# Editing a nanobody against a Streptosporangiaceae sigma factor

The starting design is a nanobody that lies across a mostly helical surface of a Streptosporangiaceae sigma factor, using all three CDR loops and part of its framework.

Target sequence, possibly a single domain: MSGVEHDFGAFVAARATSLLRVAYLACGDETEAEDLLQTALERTYRKWDRVDHDNPEPYVRRVIVNAAISRARRRAVLSIVPMHSPPERPARGGGPG

Starting design: EVQLVESGGGLVQAGGSLRLSCVASGIILRTLYMAWYRQPPGNERDWVATIYRFLTFYADSVKGRFTVSRDNAKNTLYLQMNSLEPEDTATYYCWDNSASIWGQGTLVTVSS

The two are predicted to dock like this:
């Protein structure tokens, strides 16, 4: 479809701030949130034909949350010690919005 | 006072090139994503390009001819416009979604 990048790029321009907030809420760290959103955007772009173009945000939110879960699961699997640590505390730093 | 300041517009012949700049002034902002829009004479403002970190996206009408980039050290967004066509004639604006502000615009006129 010759409009895929156009439609997707316009969506990103309009919604990136709200999606970044979702990523932050899912992981508690501003830098990780930026990485999660980048991953989610790349995955959503590859699957754009499967997304409701009139309302793509719920799809992207699901990708963000799933990516955050996968990262947390990888950290737990790679741990040598029992998991007694609480979830990571929210990072404090400059960022959009 | 916080502003986005576009520059680099002007009159150019079809087939030519221009590079637009957008500098945040007043308050230093950490921006992850910005966009370029344009408003042709007598028309609505149209999306042109977006940059988020290392991801870039372009409108179909400019893909392959325009390149968006960013210099974080200078808090500056660029739009390199090559192979310009008369249909690219418009006032070009940068947009920062997190601050919800527009620049004042820079006029690009492409003559045939």
């Amino acid at each position: 479809m010759s409009g895929v990048e156009h439609d997707f790029g316009a969506f990103v321009a309009a919604r990136a701030t709200s999606l970044l907030r979702v990523a932050y809420l899912a992981c508690g760290d501003e830098t990780e949130a930026e990485d999660l959103l980048q991953t989610a955007l790349e995955r959503t772009y590859r699957k754009w034909d499967r997304v409701d173009h009139d309302n793509p945000e719920p799809y992207v939110r699901r990708v963000i949350v799933n990516a955050a879960i996968s990262r947390a699961r990888r950290r737990a699997v790679l741990s040598i010690v029992p998991m007694h640590s609480p979830p990571e505390r929210p990072a404090r730093g400059g960022g959009p919005g | 006072e916080v502003q986005l300041v576009e520059s680099g517009g002007g009159l150019v012949q079809a087939g030519g090139s221009l590079r637009l700049s957008c500098v945040a002034s007043g308050i230093i902002l950490r921006t992850l994503y910005m966009a370029w829009y344009r408003q042709p004479p007598g028309n609505e403002r149209d999306w042109v390009a977006t940059i988020y970190r290392f991801l870039t996206f372009y409108a179909d009408s400019v893909k392959g001819r325009f390149t968006v980039s960013r210099d974080n050290a200078k808090n500056t967004l660029y739009l390199q416009m090559n192979s310009l066509e008369p249909e690219d004639t418009a006032t070009y604006y940068c947009w920062d979604n997190s601050a919800s502000i527009w620049g004042q615009g820079t006029l690009v006129t492409v003559s045939s």

Numbering runs sequentially along each chain, not by an antibody scheme. In CDR2, Y52, R53 and L55 meet the target between E34 and E42, while T50 and F57 sit near target G9. Y33 of CDR1 and N97 of CDR3 reach target T17. All structures and outcomes here are computed predictions, untested by experiment.

Each step edits the template, meaning the best design so far. Edited residues always belong to the binder.

## Step 1: Y52K and R53N

Y52 lies against target L37, Q38 and L41, R53 forms a salt bridge with target D35, and both hydrogen-bond to the target backbone at E34. What do lysine and asparagine do here?

Result: Predicted binding is far weaker, with no reliable placement on the target. Losing an aromatic surface and a charge pair together is the likely cost.

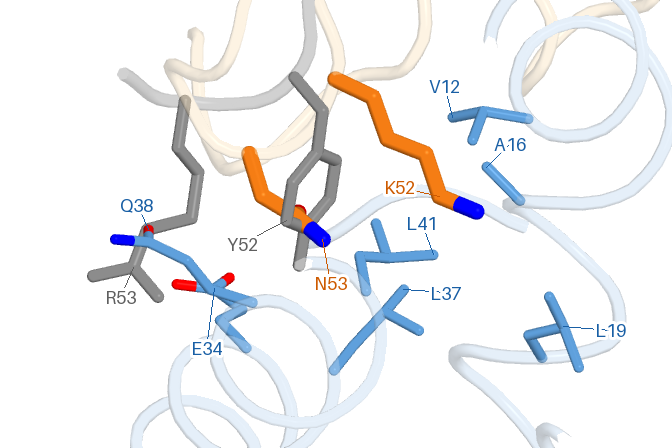
Y52K and R53N near target E34, L37, Q38 and L41, with old side chains gray, new ones orange and target residues blue. Only one of the repeated predictions is pictured each time, with dashes for its possible hydrogen bonds; only those that persist from model to model count as bonds in the text.

## Step 2: L32W and T50L

L32 in CDR1 touches target E34, and T50 touches target A13 and hydrogen-bonds to the backbone of target G9. How do larger side chains fare?

Result: The pair is predicted to destabilize the complex severely, leaving its geometry uncertain. Leucine lacks threonine's hydroxyl, and either edit could crowd the helices.

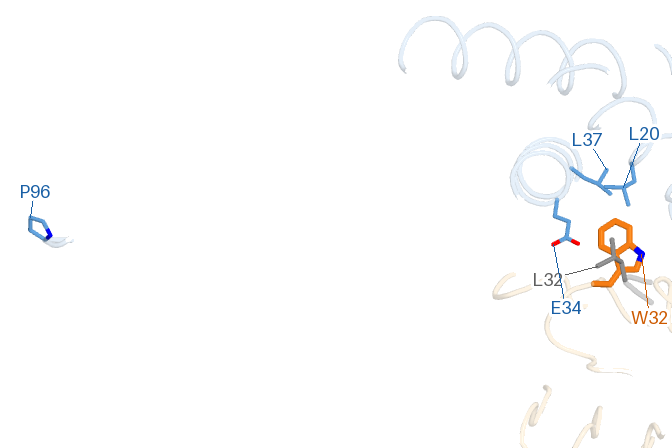
L32W near target L20, E34 and L37.

## Step 3: L32D and F57H

L32 rests on target E34, and F57 on target E5, F8 and G9. What follows when both become more polar?

Result: The variant is predicted to bind far worse and finds no dependable position. Aspartate may repel target E34, while histidine offers target F8 a less hydrophobic partner.

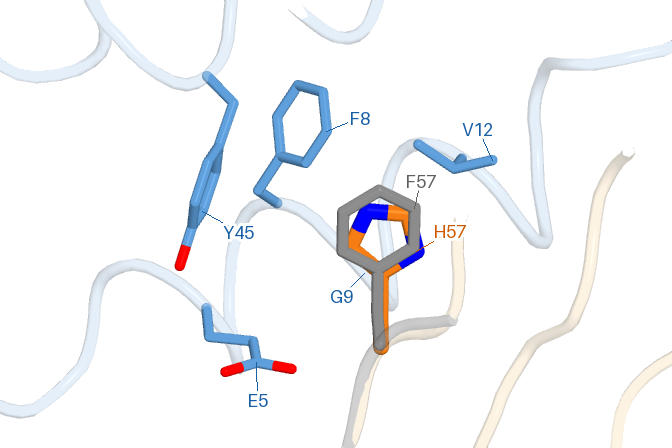
F57H near target E5, F8 and G9.

## Step 4: R53F and A59F

R53 pairs with target D35, while A59 in CDR2 only grazes target H6. What does phenylalanine do at both sites?

Result: Predicted affinity falls sharply, and no clear binding mode emerges. Phenylalanine cannot supply arginine's charge or hydrogen bonds, though added bulk at position 59 may also matter.

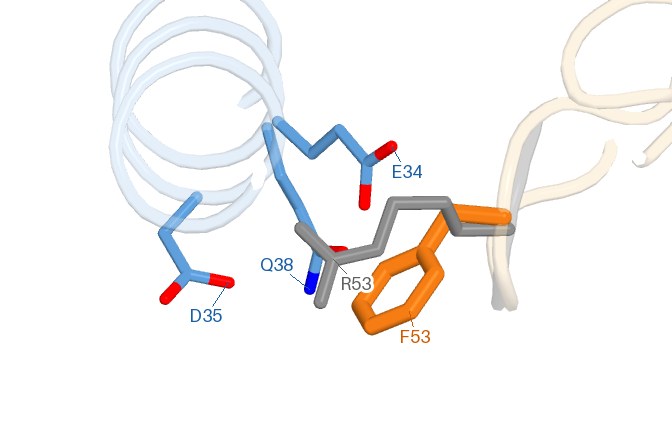
R53F near target E34, D35 and Q38.

## Step 5: R53T and N97V

R53 reaches the target's acidic E34 and D35, and N97 hydrogen-bonds to target T17. How do short, branched replacements compare?

Result: They are predicted to impair binding greatly, and the interface is unresolved. Threonine is uncharged and probably too short to reach the acids, and valine's side chain cannot hydrogen-bond.

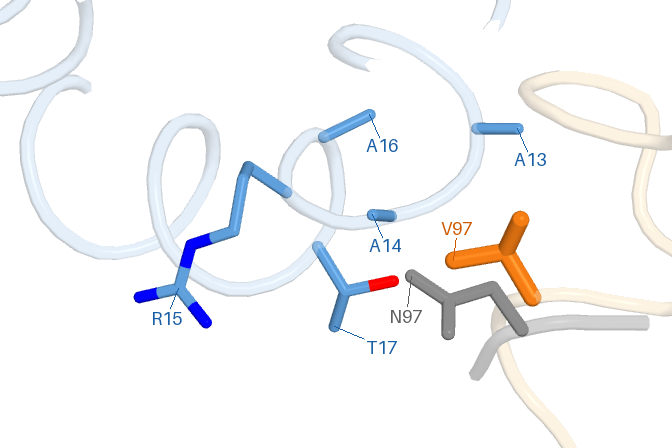
N97V near target A13, A16 and T17.

## Step 6: Y33K and F57N

Y33 covers target A16 and T17, and F57 covers target E5, F8 and G9. What happens when polar side chains replace both rings?

Result: Predicted binding is much weaker, without a trustworthy docked structure. Lysine and asparagine probably suit the nonpolar surfaces of target A16 and F8 poorly.

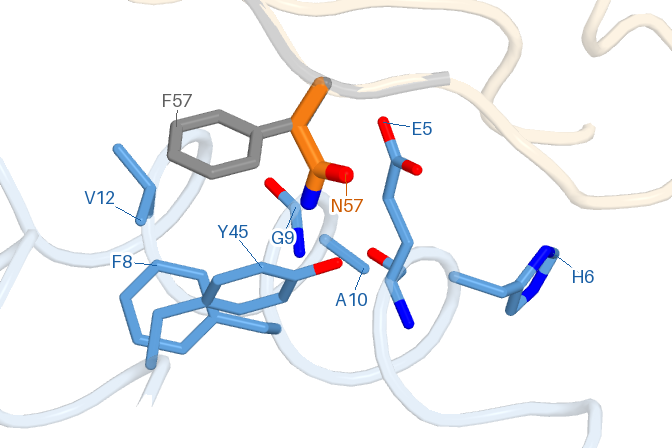
F57N near target E5, F8, G9 and V12.

## Step 7: F57N and S98G

F57 sits beside target F8, and S98 in CDR3 brushes target T17. How does F57N fare with glycine at position 98?

Result: This variant is also predicted to bind far worse, with no settled orientation. The repeat casts suspicion on F57N, although glycine could separately loosen CDR3.

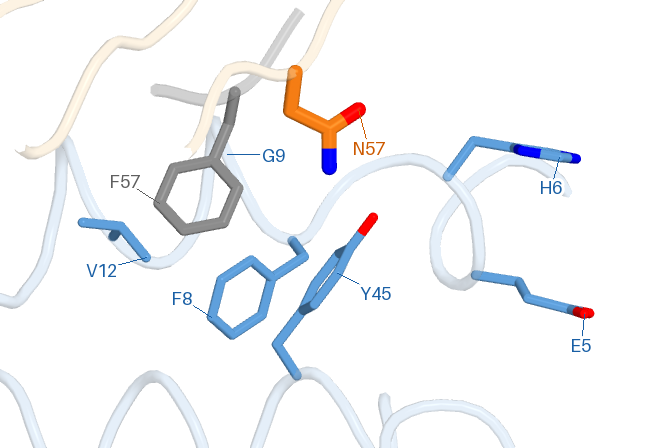
F57N near target F8, G9, V12 and Y45.

## Step 8: L55H and S98I

L55 lies along target Q38, L41 and E42, while S98 has marginal contact with target T17. What do histidine and isoleucine change?

Result: The edits are predicted to destabilize the complex greatly, and its contacts cannot be assigned. Histidine may fit the helix less well than leucine, or isoleucine may crowd CDR3.

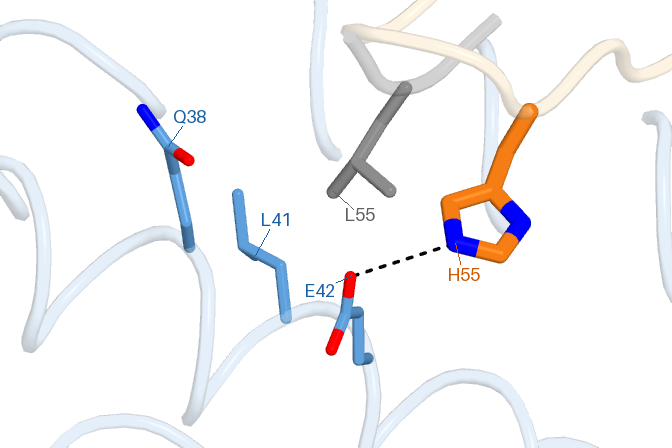
L55H near target Q38, L41 and E42.

## Step 9: L32I

L32 contacts target E34. What comes of moving its branch point closer to the backbone?

Result: Predicted affinity rises, and L32I enters the template. I32 still touches target E34. Binder W47 shifts from target H6 to D7, T50 gains packing against target G9, and F57 and Y58 release target E5. A subtle reseating may be responsible, since the local contact does not explain the gain.

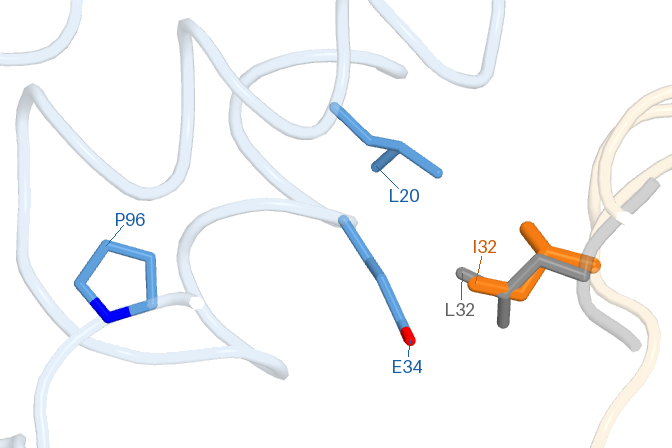
L32I near target L20 and E34.

## Step 10: I32Q and Y33M

I32 touches target E34, while Y33 now contacts target A16, T17 and L20 and hydrogen-bonds to T17. What is the effect of two flexible replacements?

Result: Predicted binding is about the same, so the template stays. Q32 makes no lasting contact, M33 rests on target V12 and A16, and binder T50 loses target V12. Tyrosine's hydrogen bonds appear dispensable here.

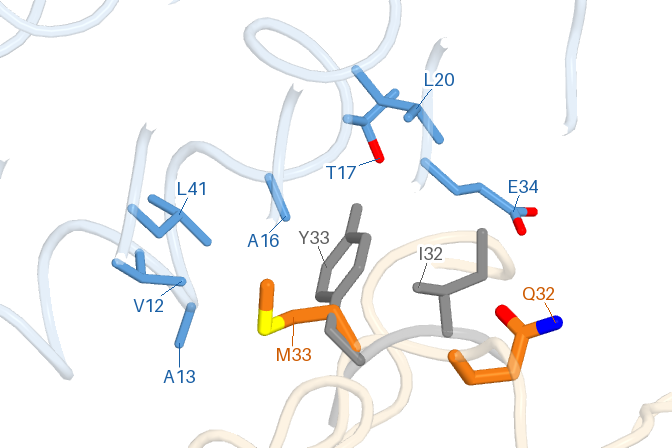
I32Q and Y33M near target V12, A16, T17 and E34.

## Step 11: Y33K and F57L

Y33 lies over target A16, T17 and L20, and F57 now meets target F8, G9 and Y45. What if position 33 gains a charge while 57 becomes aliphatic?

Result: Predicted affinity drops steeply, with no convincing placement. Burying lysine may be costly, and leucine offers the target's aromatic residues less surface.

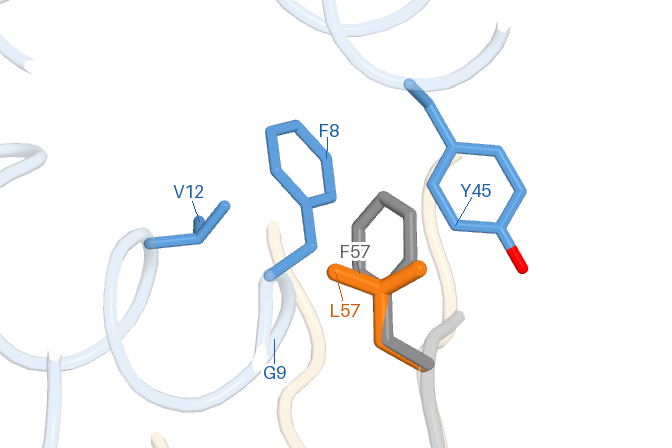
F57L near target F8, G9, V12 and Y45.

## Step 12: R53H and L55Y

R53 bonds with target E34, D35 and Q38, and L55 touches target Q38, L41 and E42. How do rings suit this helix?

Result: The variant is predicted to bind much worse, and its position is uncertain. Histidine, shorter and mostly neutral, probably gives up the salt bridge, while tyrosine may be too bulky.

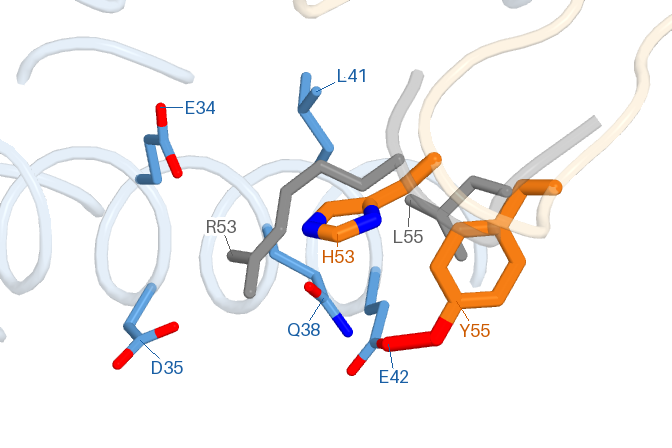
R53H and L55Y near target D35, Q38, L41 and E42.

## Step 13: Y52F and L55M

Y52 hydrogen-bonds to the backbone of target E34 and shares target Q38 and L41 with L55. What do two conservative edits do?

Result: They are predicted to impair binding. Both new residues keep their packing partners, but F52 lacks the hydrogen bond. Among other shifts, binder R53 loses packing against target D35, and D60 gains contact with target H6. The missing hydroxyl is a plausible cause, though L55M may contribute.

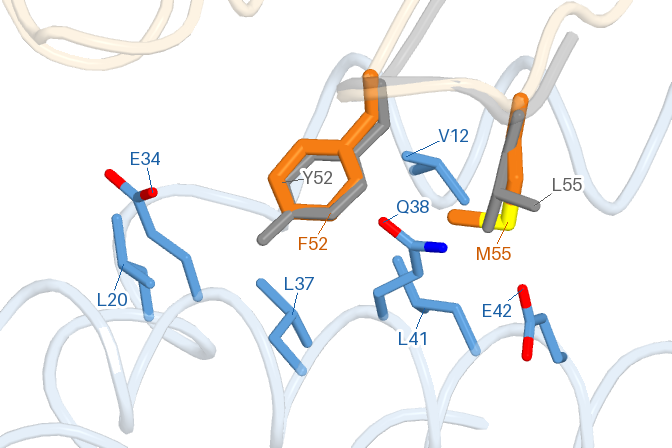
Y52F and L55M near target E34, L37, Q38 and L41.

## Step 14: F54V and S98A

F54 in CDR2 only skims target Q38, as S98 does target T17. What happens when both shrink?

Result: The design is predicted to bind better, and both edits join the template. V54 and A98 remain just as peripheral, so contacts do not explain the gain. Either might favor a suitable loop shape.

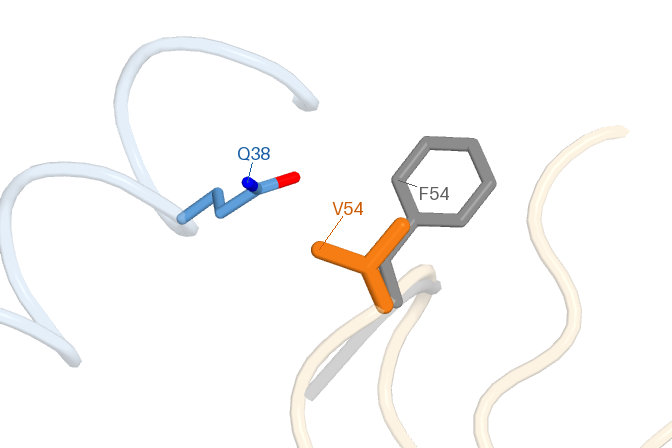
F54V near target Q38.

## Step 15: R53S and W95L

R53 engages target E34, D35 and Q38, and W95 in CDR3 leans on target A13. What happens when these two shrink?

Result: Predicted binding is far weaker, with no well-defined complex. Serine cannot replace the salt bridge, and leucine may leave a gap beside target A13.

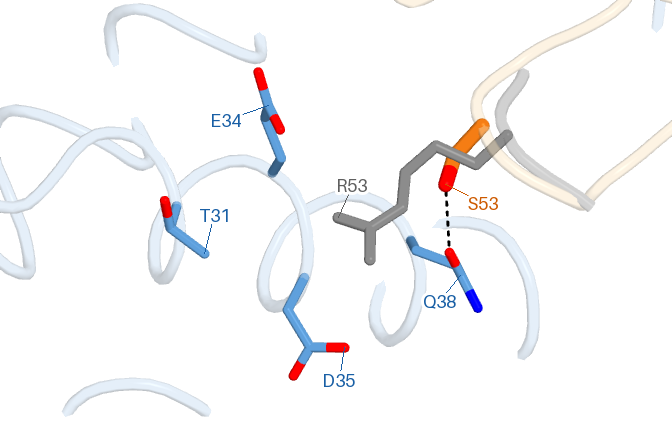
R53S near target E34, D35 and Q38.

## Step 16: R30D and F57W

R30 in CDR1 forms a salt bridge with target E34, and F57 contacts target F8, G9 and Y45. How does a charge reversal combine with a larger ring?

Result: Predicted affinity is essentially unchanged, and the template stays. D30 has no steady partner. W57 adds target V12 and L41, while binder L55 loses that L41 contact. Broader packing may offset the lost salt bridge.

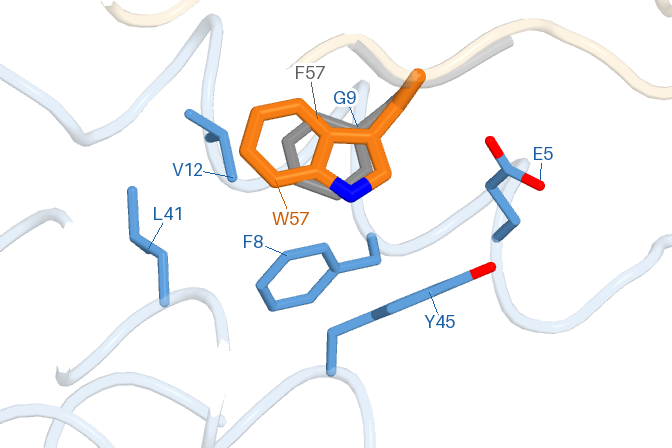
F57W near target F8, V12, L41 and Y45.

## Step 17: Y33F and N97Y

Y33 and N97 both hydrogen-bond to target T17, and N97 also bonds to the target backbone at A13 and T17. What follows from removing one hydroxyl and replacing the amide with a ring?

Result: The pair is predicted to destabilize the complex greatly. F33 keeps only target A16 and Y97 only target A13, both without hydrogen bonds. Binder T50 also loses its bond to target G9. Since step 10 tolerates losing tyrosine at 33, N97Y is the likelier cause.

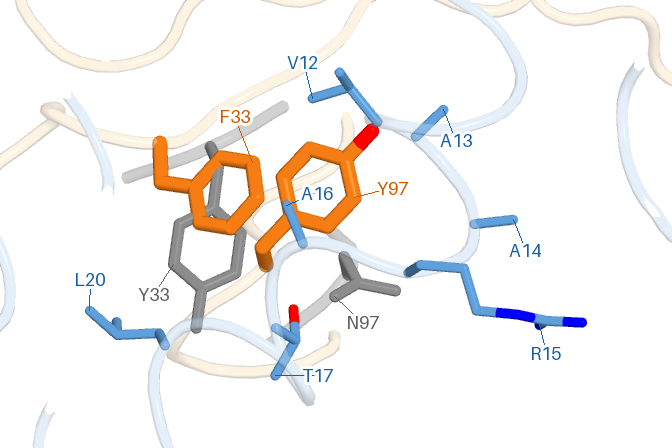
Y33F and N97Y near target A13, A16 and T17.

## Step 18: Y33A and F57W

Y33 spans target A16, T17 and L20, and F57 meets target F8, G9 and Y45. What if one ring goes while the other grows?

Result: The edits are predicted to improve binding, and both enter the template. W57 again adds target V12 and L41, with binder L55 losing the latter. A33 hardly reaches the target, but binder I32 and N97 now contact target A16. Alanine may let these neighbors settle closer, although neither edit is tested alone.

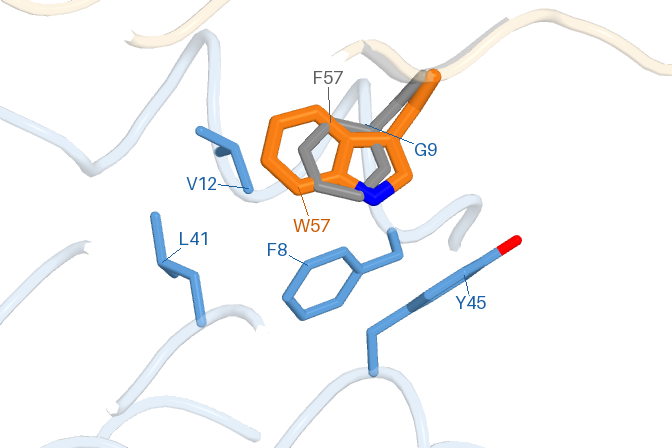
F57W near target F8, G9, V12, L41 and Y45.

## Step 19: A33G and W57L

A33 grazes target V12 and A16, and W57 spans target F8, G9, V12, L41 and Y45. How does trimming both compare?

Result: Predicted affinity falls, so the template stays. G33 makes only faint contact, and L57 misses target L41. Binder L55 regains that residue but loses target Q38 and E42, and I32 leaves target A16. Reduced packing and a looser CDR1 could each contribute.

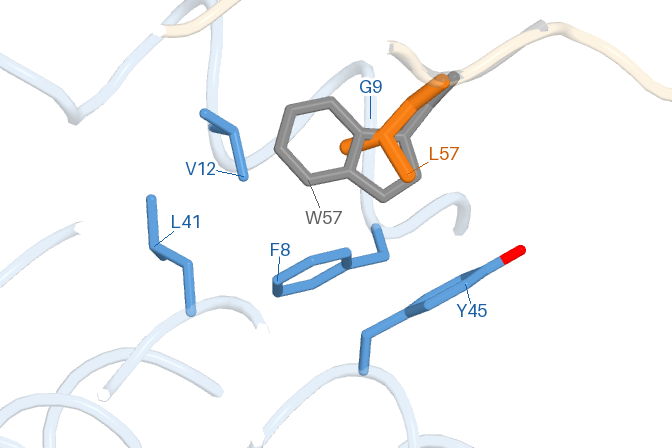
W57L near target F8, V12, L41 and Y45.

## What this target wants from a binder

The best design comes from step 18 and carries L32I, Y33A, F54V, F57W and S98A. It is predicted to bind far better than the starting design, with a confidently modelled interface.

Final design: EVQLVESGGGLVQAGGSLRLSCVASGIILRTIAMAWYRQPPGNERDWVATIYRVLTWYADSVKGRFTVSRDNAKNTLYLQMNSLEPEDTATYYCWDNAASIWGQGTLVTVSS

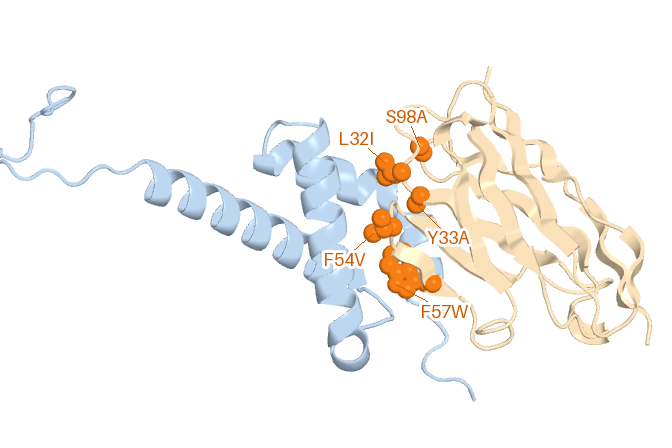
The final complex, with the target pale blue, the binder pale orange and side chains that differ from the start as orange spheres.

The predictions favor an interface centered on CDR2, though most evidence comes from paired edits. Tyrosine at 52 combines packing with a hydrogen bond to the backbone of target E34. Arginine at 53 pairs with target D35, and every variant replacing it is predicted to bind far worse. Leucine suits position 55, against target Q38 and E42. Position 57 favors a large hydrophobic aromatic, with tryptophan reaching from target F8 to L41 and Y45.

Around this core, the predictions favor keeping the small polar T50 and N97, which hydrogen-bond to the target backbone, along with W47 and W95 for packing. R30 pairs with target E30 and E34, although its reversal is tolerated alongside F57W. Isoleucine is favored at 32, ending up against target A16, T17 and L20. Compact nonpolar residues serve at 33, 54 and 98.

The combinations to avoid, by these predictions, remove the charge at 53 or the hydrogen bonds at 50, 52 and 97, put lysine at 33, or make 57 smaller or polar.